# Substitutions in a minibinder against a Crinkler domain protein

The target was the Crinkler effector protein N-terminal domain-containing protein from *Rhizophagus irregularis*.

Target sequence: MVSINCLCLGKTSFDDTFVVNIANDSDICGSLININNLRISDLKFLIWNKKKATLGINDSDIMDLWKVNIACNDENKLKHVTTEDDIKKELGGKKLVPILLVKKLFLEQSLVDENIHIIFLEPNWNDDSSVYELVELI

Starting binder sequence: SAEENLVSFFIKNGIKSEKTLNFGKEFLKKHGPFYLNYLKLLMRMAKVAVELGISVEEVFDRVVEFLEKRGAIVPKDDFLKLFILLTEELKNQ

In silico complex, binder last:
């Protein structure tokens, strides 16, 4: 079992974090998946399922996850982090590819229990391709 | 913060009214920072509606349809209110 501390991009306080507890076997859409086979796409579902009442999506696959390691004494850095570029440049974060194994990222590596481990965010609706597509539909 | 990022984006895109900027901030406080890119898209589409002279209602409906088809959950009443504020301010410039 591993506990992963999560924060939504745009929140600025450790008070806004929440924990996702990953049991040895997790129920993903009616299938039990052993923690050694759990992938980042499954972790997206676990995060989404815990917070879906407050998230603006009905499909966990369209959210993005970033691996971070943020100590409580670095909380002030969160005030300036609102984009993926900020996660990378200010927090040293790494974007997680959906097919990666959770065990390789969170079980086989030492985690600081009280640090933030994941920042997650909404799809980038404000990209140029989305605007161009909308203009064509009009 | 997400609110400050939104305000900067609105100002860069021609919004000056304190009423409109405050509505955007309150939108994020009420619904959460997960909506930041939703509102940035809404700002850009308000500019498109005004620049092309297209019905505010038609553009809004297309934006909502676009988002909902892609898995978004849209708080339509507040989303529409903000869209109307954005387009009205841009038309008065």
């Amino acid at each position: 079992m591993v506990s992963i501390n999560c924060l939504c991009l745009g929140k600025t306080s450790f008070d806004d974090t929440f924990v996702v507890n990953i049991a040895n076997d997790s129920d993903i859409c009616g299938s039990l998946i052993n923690i050694n086979n759990l992938r980042i796409s499954d972790l997206k579902f676990l995060i989404w399922n815990k917070k879906k009442a407050t998230l603006g999506i009905n499909d966990s696959d369209i959210m993005d996850l970033w691996k971070v390691n943020i100590a409580c004494n670095d909380e002030n850095k969160l005030k300036h982090v609102t984009t993926e570029d900020d996660i990378k440049k200010e927090l040293g974060g790494k974007k997680l590819v959906p097919i990666l194994l959770v065990k390789k990222l969170f079980l086989e590596q030492s985690l600081v229990d009280e640090n933030i481990h994941i920042i997650f965010l909404e799809p980038n609706w404000n990209d140029d391709s989305s605007v161009y597509e909308l203009v064509e539909l009009i | 913060s997400a609110e400050e990022n939104l305000v900067s984006f609105f100002i860069k895109n021609g919004i000056k009214s304190e009423k409109t900027l405050n509505f955007g901030k309150e939108f994020l406080k009420k619904h959460g920072p997960f909506y930041l890119n939703y509102l940035k898209l809404l700002m850009r589409m308000a500019k498109v509606a005004v620049e092309l002279g297209i019905s505010v209602e038609e553009v809004f409906d297309r934006v909502v349809e676009f988002l909902e088809k892609r898995g978004a959950i849209v708080p339509k009443d507040d989303f529409l209110k903000l869209f109307i504020l954005l387009t009205e301010e841009l038309k008065n410039q």

All structures and outcomes described here were predicted computationally, and none was tested by experiment.

## Helices 3 and 4 of the binder

The first trial combined Pro33Glu in helix 3 with Phe66Arg in helix 4, and computed binding went down sharply. In the starting binder, Pro33 had rested against target Gly10 and Lys11, and Phe66 against target Ser130, Glu133 and Leu134. The variant could not be placed reliably on the target. Charged side chains may have suited these packing sites poorly, but the two effects could not be separated.

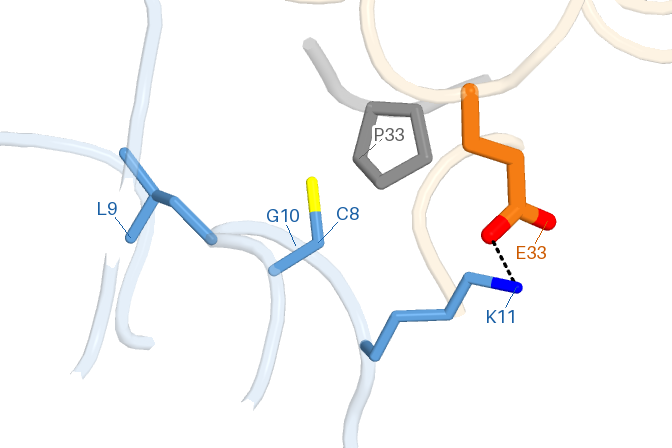
Pro33Glu beside target Cys8, Leu9, Gly10 and Lys11, with the old side chain in gray, the new one in orange and target residues in blue. Only one of the repeated predictions is pictured each time, with dashes for its possible hydrogen bonds; the text counts only contacts that most of the models share.

Val48Ala/Phe66Leu, also made in the starting sequence, was predicted to be strongly deleterious. Binder Val48, in helix 3, had contacted target Val135, on the same target helix that Phe66 met. Again no dependable binding mode emerged. Both substitutions shrank a side chain while keeping it nonpolar, suggesting that bulk or shape mattered at one or both positions.

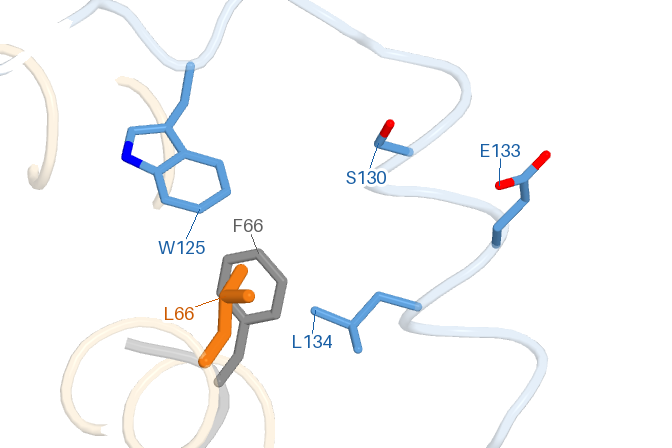
Phe66Leu with target Trp125, Ser130, Glu133 and Leu134.

With Leu6Ile/Tyr38Arg, predicted affinity increased, and this variant became the parent sequence for further trials. Binder position 6, in helix 1, had no persistent target contact before or after. In helix 3, Tyr38 had hydrogen-bonded to the backbone of target Gly56 and lain against Glu122 and Trp125. Arg38 bonded to the backbones of both target Leu55 and Gly56, formed a salt bridge with Glu122 and stayed against Trp125.

Elsewhere, binder Ala2 gained a backbone hydrogen bond with target Gly10 and binder Pro33 reached target Cys8, while binder Asn37 lost a hydrogen bond to target Glu122. Arginine can pair with an acid while donating hydrogen bonds to backbone carbonyls, which made it a plausible source of the gain, although it was not tested alone.

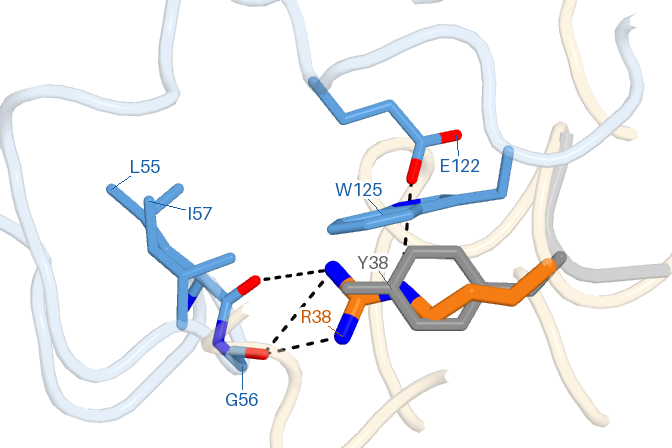
Tyr38Arg among target Leu55, Gly56, Ile57, Glu122 and Trp125.

## The pocket around binder position 34 and the binder's N-terminus

Phe34Trp, in helix 3, came out far behind the parent sequence in the prediction. Phe34 had occupied a largely hydrophobic pocket formed by target Cys8, Leu55, Ile57, Phe120, Leu121 and Glu122. Tryptophan kept these neighbors and added target Met63, but binder Ala2 lost target Gly10 and binder Pro33 lost target Cys8. The larger ring may have fitted only by displacing nearby parts of the binder.

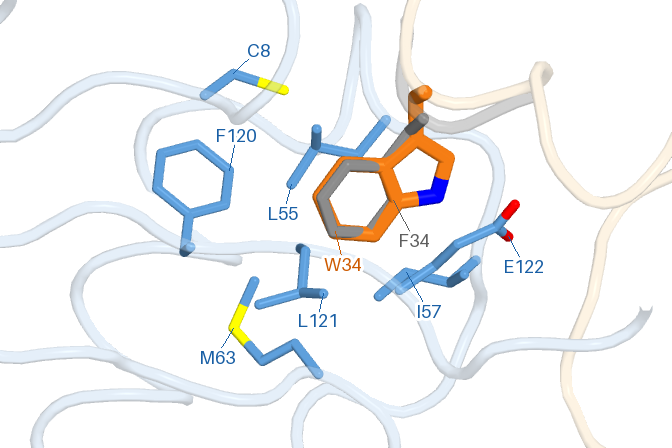
Phe34Trp with target Cys8, Leu55, Ile57, Met63 and Phe120 to Glu122.

In helix 1, Ala2Lys was expected to reduce affinity greatly. Alanine had sat against target Gly10, the two joined by a hydrogen bond between their backbones. Lysine gave this up and brought a positive charge close to target Lys11. Binder Ser1 and Asn5 also lost their hydrogen bonds to target Lys79 and Thr82, respectively, consistent with repulsion loosening the whole N-terminus.

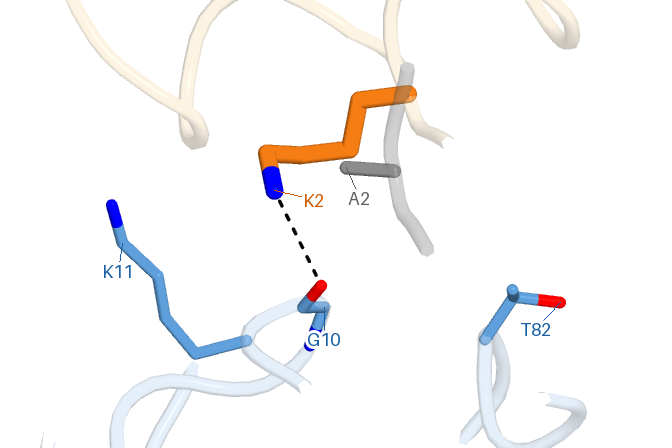
Ala2Lys near target Gly10, Lys11 and Thr82.

Computed binding also went down steeply with Ser1Leu, at the tip of the binder chain. The backbone hydrogen bond from Ser1 to target Lys79 gave way to a leucine contact with target Thr12. Binder Ala2 parted from target Gly10, as did binder Ala72 from target Trp125. The bulkier side chain probably repositioned the terminus, which would explain how it disrupted bonds made by the main chain.

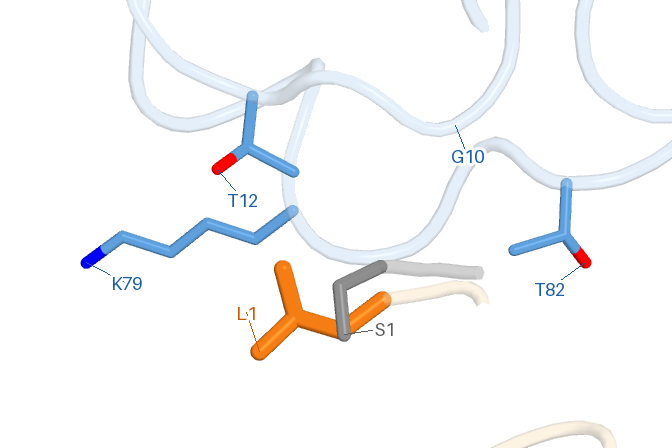
Ser1Leu with target Gly10, Thr12, Lys79 and Thr82.

Phe34Leu was predicted to be deleterious. Leucine still met target Cys8, Leu55, Leu121 and Glu122 but no longer reached Ile57 or Phe120. One helical turn away, binder Asn37 lost its hydrogen bonds to target Glu122 and Pro123. Hydrophobic character alone appeared not to replace the reach and flat shape of the phenyl ring.

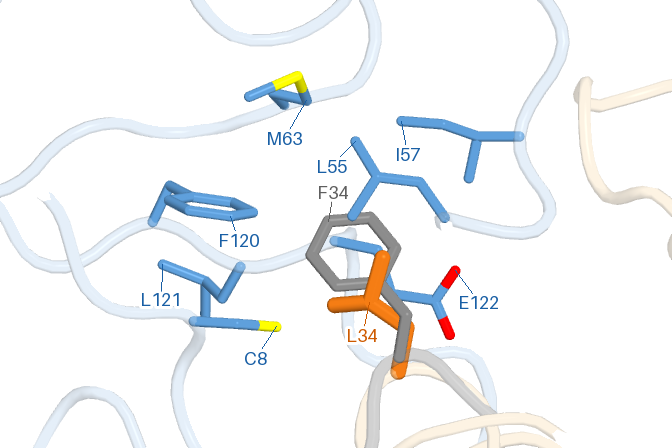
Phe34Leu among target Cys8, Leu55, Ile57, Met63 and Phe120 to Glu122.

## The middle of helix 3 and the margins of the interface

Predicted affinity decreased with Asn37Ser/Arg38Met, adjacent substitutions in helix 3. Ser37 retained the hydrogen bonds that asparagine had made to target Glu122 and Pro123, and added bonds to Glu122 and the Trp125 backbone. Met38 remained against target Trp125 but lacked the arginine's salt bridge to Glu122 and its bonds to Leu55 and Gly56. The losses at position 38 seemed the likelier cause, though the pairing left this unproven.

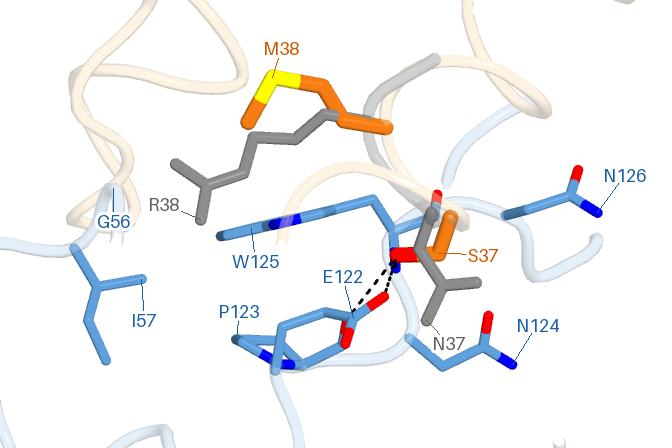
Asn37Ser/Arg38Met with target Gly56, Ile57 and the segment from Glu122 to Asn126.

Met43Ala/Ile84Glu, in helices 3 and 5, was predicted to be roughly neutral and was not carried forward. Neither position held a lasting contact with the target in either design, which may be why a shorter side chain and a new charge were tolerated together.

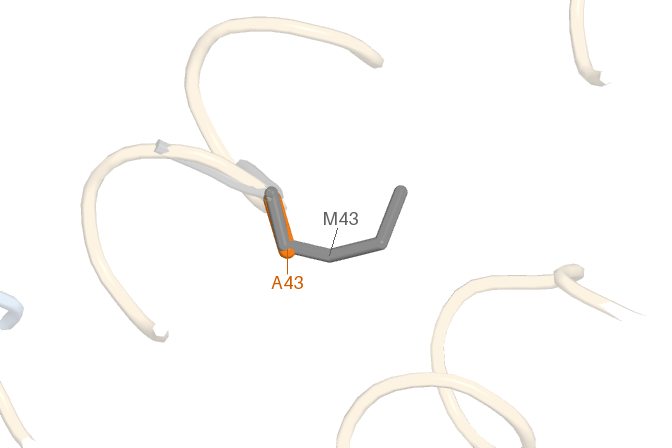
Met43Ala, with no target residue near enough to be drawn.

Phe9Tyr, in helix 1, came out ahead in the prediction and entered the parent sequence. Both rings only grazed target Asn126, and the added hydroxyl made no new stable interaction with the target. The contacts did not explain the gain.

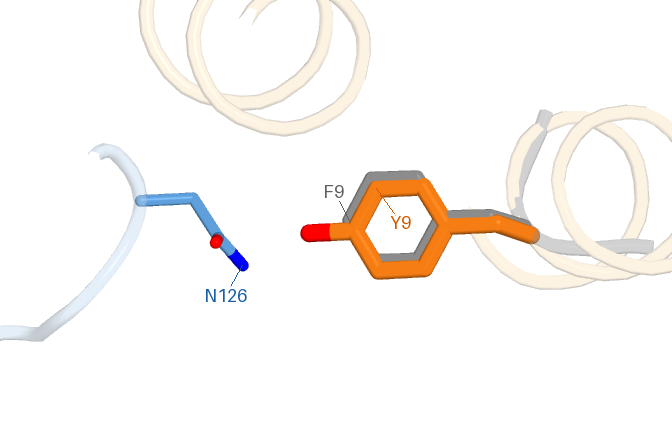
Phe9Tyr beside target Asn126.

Met43Ala/Arg62Thr was expected to enhance affinity, and both substitutions were kept. Binder position 43 still had no regular contact with the target. In helix 4, Arg62 had leaned on target Ile138, whereas Thr62 met both Leu137 and Ile138. Separately, binder Leu36 lost contact with target Thr82. A short, uncharged side chain bearing a methyl group may have suited the target's hydrophobic C-terminus better than arginine did. The earlier neutral pair containing Met43Ala also pointed toward Arg62Thr, but neither substitution was tested singly.

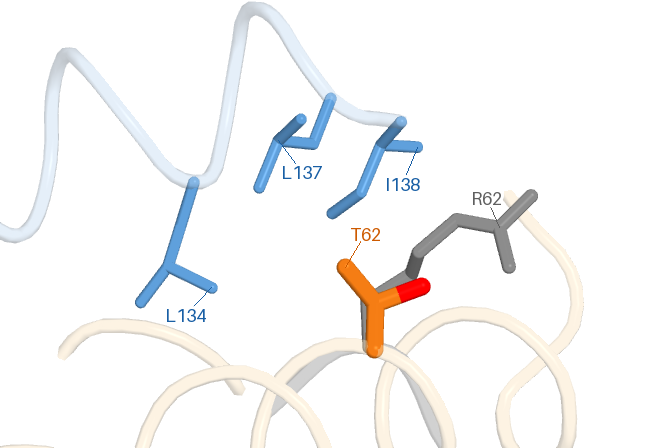
Arg62Thr with target Leu134, Leu137 and Ile138.

## The target loop from Thr54 to Asn58 and its surroundings

With Phe34Gln/Leu36Phe, both in helix 3, computed binding went down sharply from the new parent sequence. Gln34 exchanged the phenyl ring's pocket contacts for hydrogen bonds to the backbone of target Thr54 and Leu55. The Leu36 backbone had bonded to target Glu122, while Phe36 instead lay against target Leu9 and Thr82. Binder Ala2 and Pro33 also lost target Gly10 and Cys8, respectively. The new interactions apparently did not make up for the old, though this trial alone could not apportion the loss.

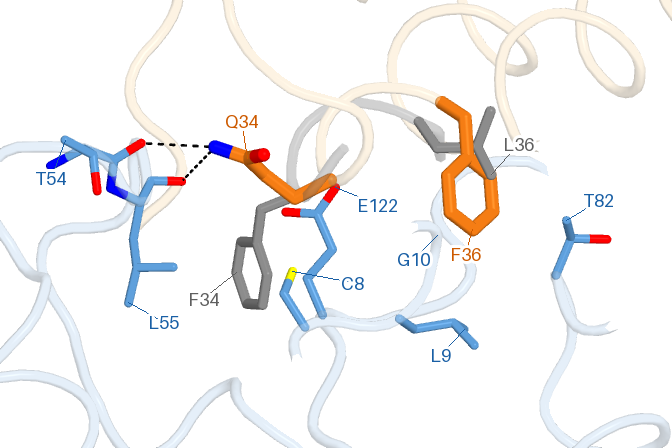
Phe34Gln/Leu36Phe with target Cys8 to Gly10, Thr54, Leu55, Thr82 and Glu122.

Leu36Tyr/Ala72Glu was predicted to be highly deleterious, and the complex was too uncertain for new contacts to be assigned. In the parent sequence, Ala72 sat in a binder loop and lightly brushed target Gly56, Ile57, Ile62 and Trp125. Glutamate may have been too large and too charged for that mostly nonpolar space. Alternatively, tyrosine at position 36 may have disturbed the backbone bond to target Glu122.

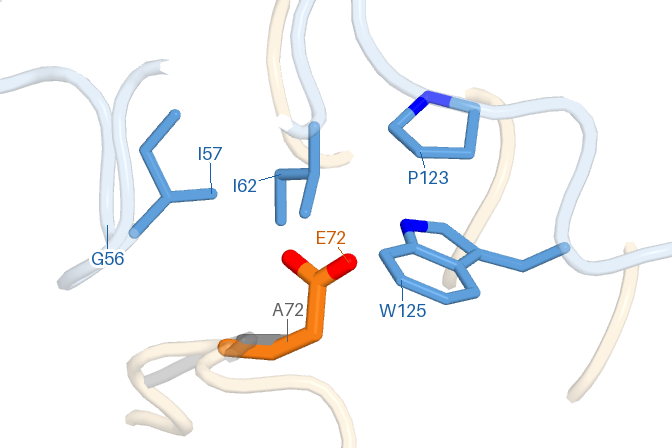
Ala72Glu, overlaid on the earlier design's pose, near target Gly56, Ile57, Ile62, Pro123 and Trp125.

Phe34Gln on its own came out behind in the prediction. Glutamine again bonded to the backbone of target Thr54 and Leu55, but of the ring's packing partners it kept only Leu55. The links from binder Ala2 to target Gly10 and from binder Pro33 to target Cys8 disappeared as before. Polar bonds thus seemed a poor exchange for a filled pocket. The decline was smaller than with Phe34Gln/Leu36Phe, implying that Leu36Phe had added to the loss in that pair.

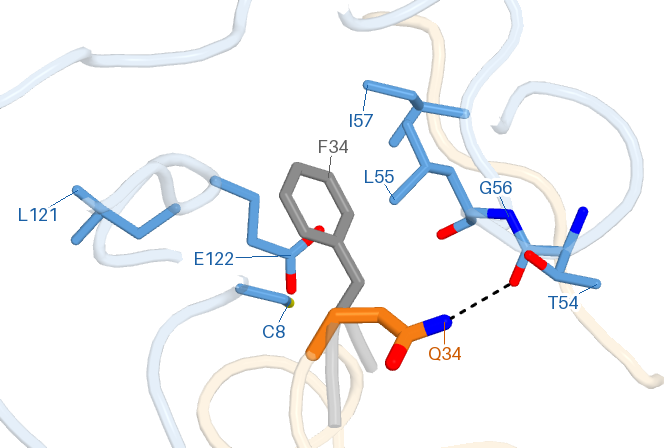
Phe34Gln with target Cys8, Thr54 to Ile57, Leu121 and Glu122.

Predicted affinity decreased greatly with Phe34Val. Of the target residues lining the pocket, valine reached only Leu55. Binder Leu36 lost its backbone bond to target Glu122, and binder Arg38 its bond to target Leu55. The short, branched side chain probably left much of the pocket empty, having neither leucine's reach nor glutamine's hydrogen bonds as partial compensation.

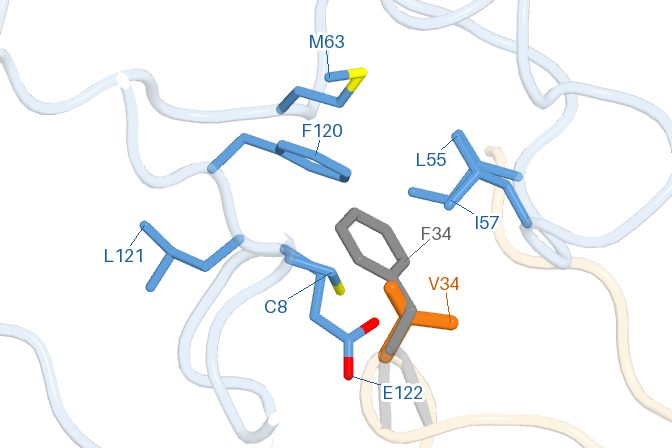
Phe34Val among target Cys8, Leu55, Ile57, Met63 and Phe120 to Glu122.

Arg38Leu/Ile73Ala was expected to reduce affinity by a wide margin. Like methionine, leucine at binder position 38 stayed against target Trp125 but could not form the polar links to Leu55, Gly56 and Glu122. In the binder loop after helix 4, Ala73 kept the isoleucine's backbone bond to target Gly56 and its contact with Ile57, but fell short of Asn58. Binder Ala2 and Pro33 once more lost target Gly10 and Cys8. New hydrogen bonds from binder Tyr9 and Arg44 to target Asn126, and from binder Asn37 to target Glu122, evidently did not compensate. Either substitution could have contributed.

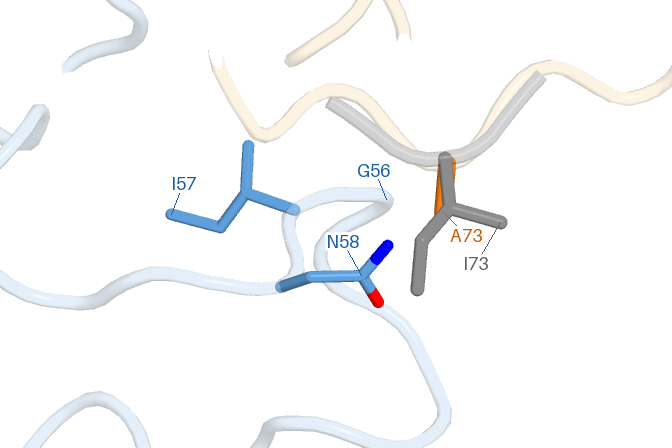
Ile73Ala beside target Gly56, Ile57 and Asn58.

## The whole interface

The best design carried Leu6Ile/Phe9Tyr/Tyr38Arg/Met43Ala/Arg62Thr. It came out far ahead of the starting binder in the prediction, and its interface was modelled with confidence.

Final binder sequence: SAEENIVSYFIKNGIKSEKTLNFGKEFLKKHGPFYLNRLKLLARMAKVAVELGISVEEVFDTVVEFLEKRGAIVPKDDFLKLFILLTEELKNQ

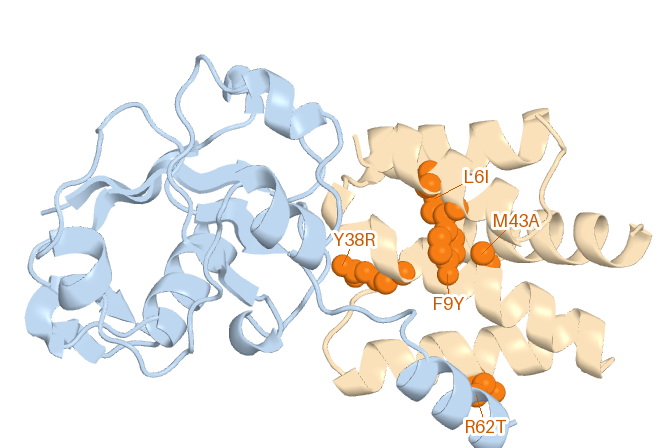
The whole final complex, with the target in pale blue, the binder in pale orange and the side chains that differ from the start as orange spheres.

The predictions favored a binder anchored through helix 3. Position 34 was best served by phenylalanine, which fitted the pocket around target Leu55, Ile57 and Phe120, while larger, smaller and polar replacements all lowered computed binding. Position 38 appeared to call for arginine, bridging target Glu122 and the Leu55 and Gly56 backbone while lying against Trp125, although all evidence there came from paired substitutions.

Toward the target's C-terminus, the favored design kept nonpolar Val48 and Phe66 and placed a compact threonine at position 62, again on paired evidence. At the binder's N-terminus, the predictions preferred the small Ser1 and Ala2, whose backbones bonded to the target, and tyrosine over phenylalanine at position 9. They argued against a bulky leucine at position 1 and a positive charge next to target Lys11. With less certainty, they also disfavored aromatic rings at binder position 36 and charges at positions 33, 66 and 72.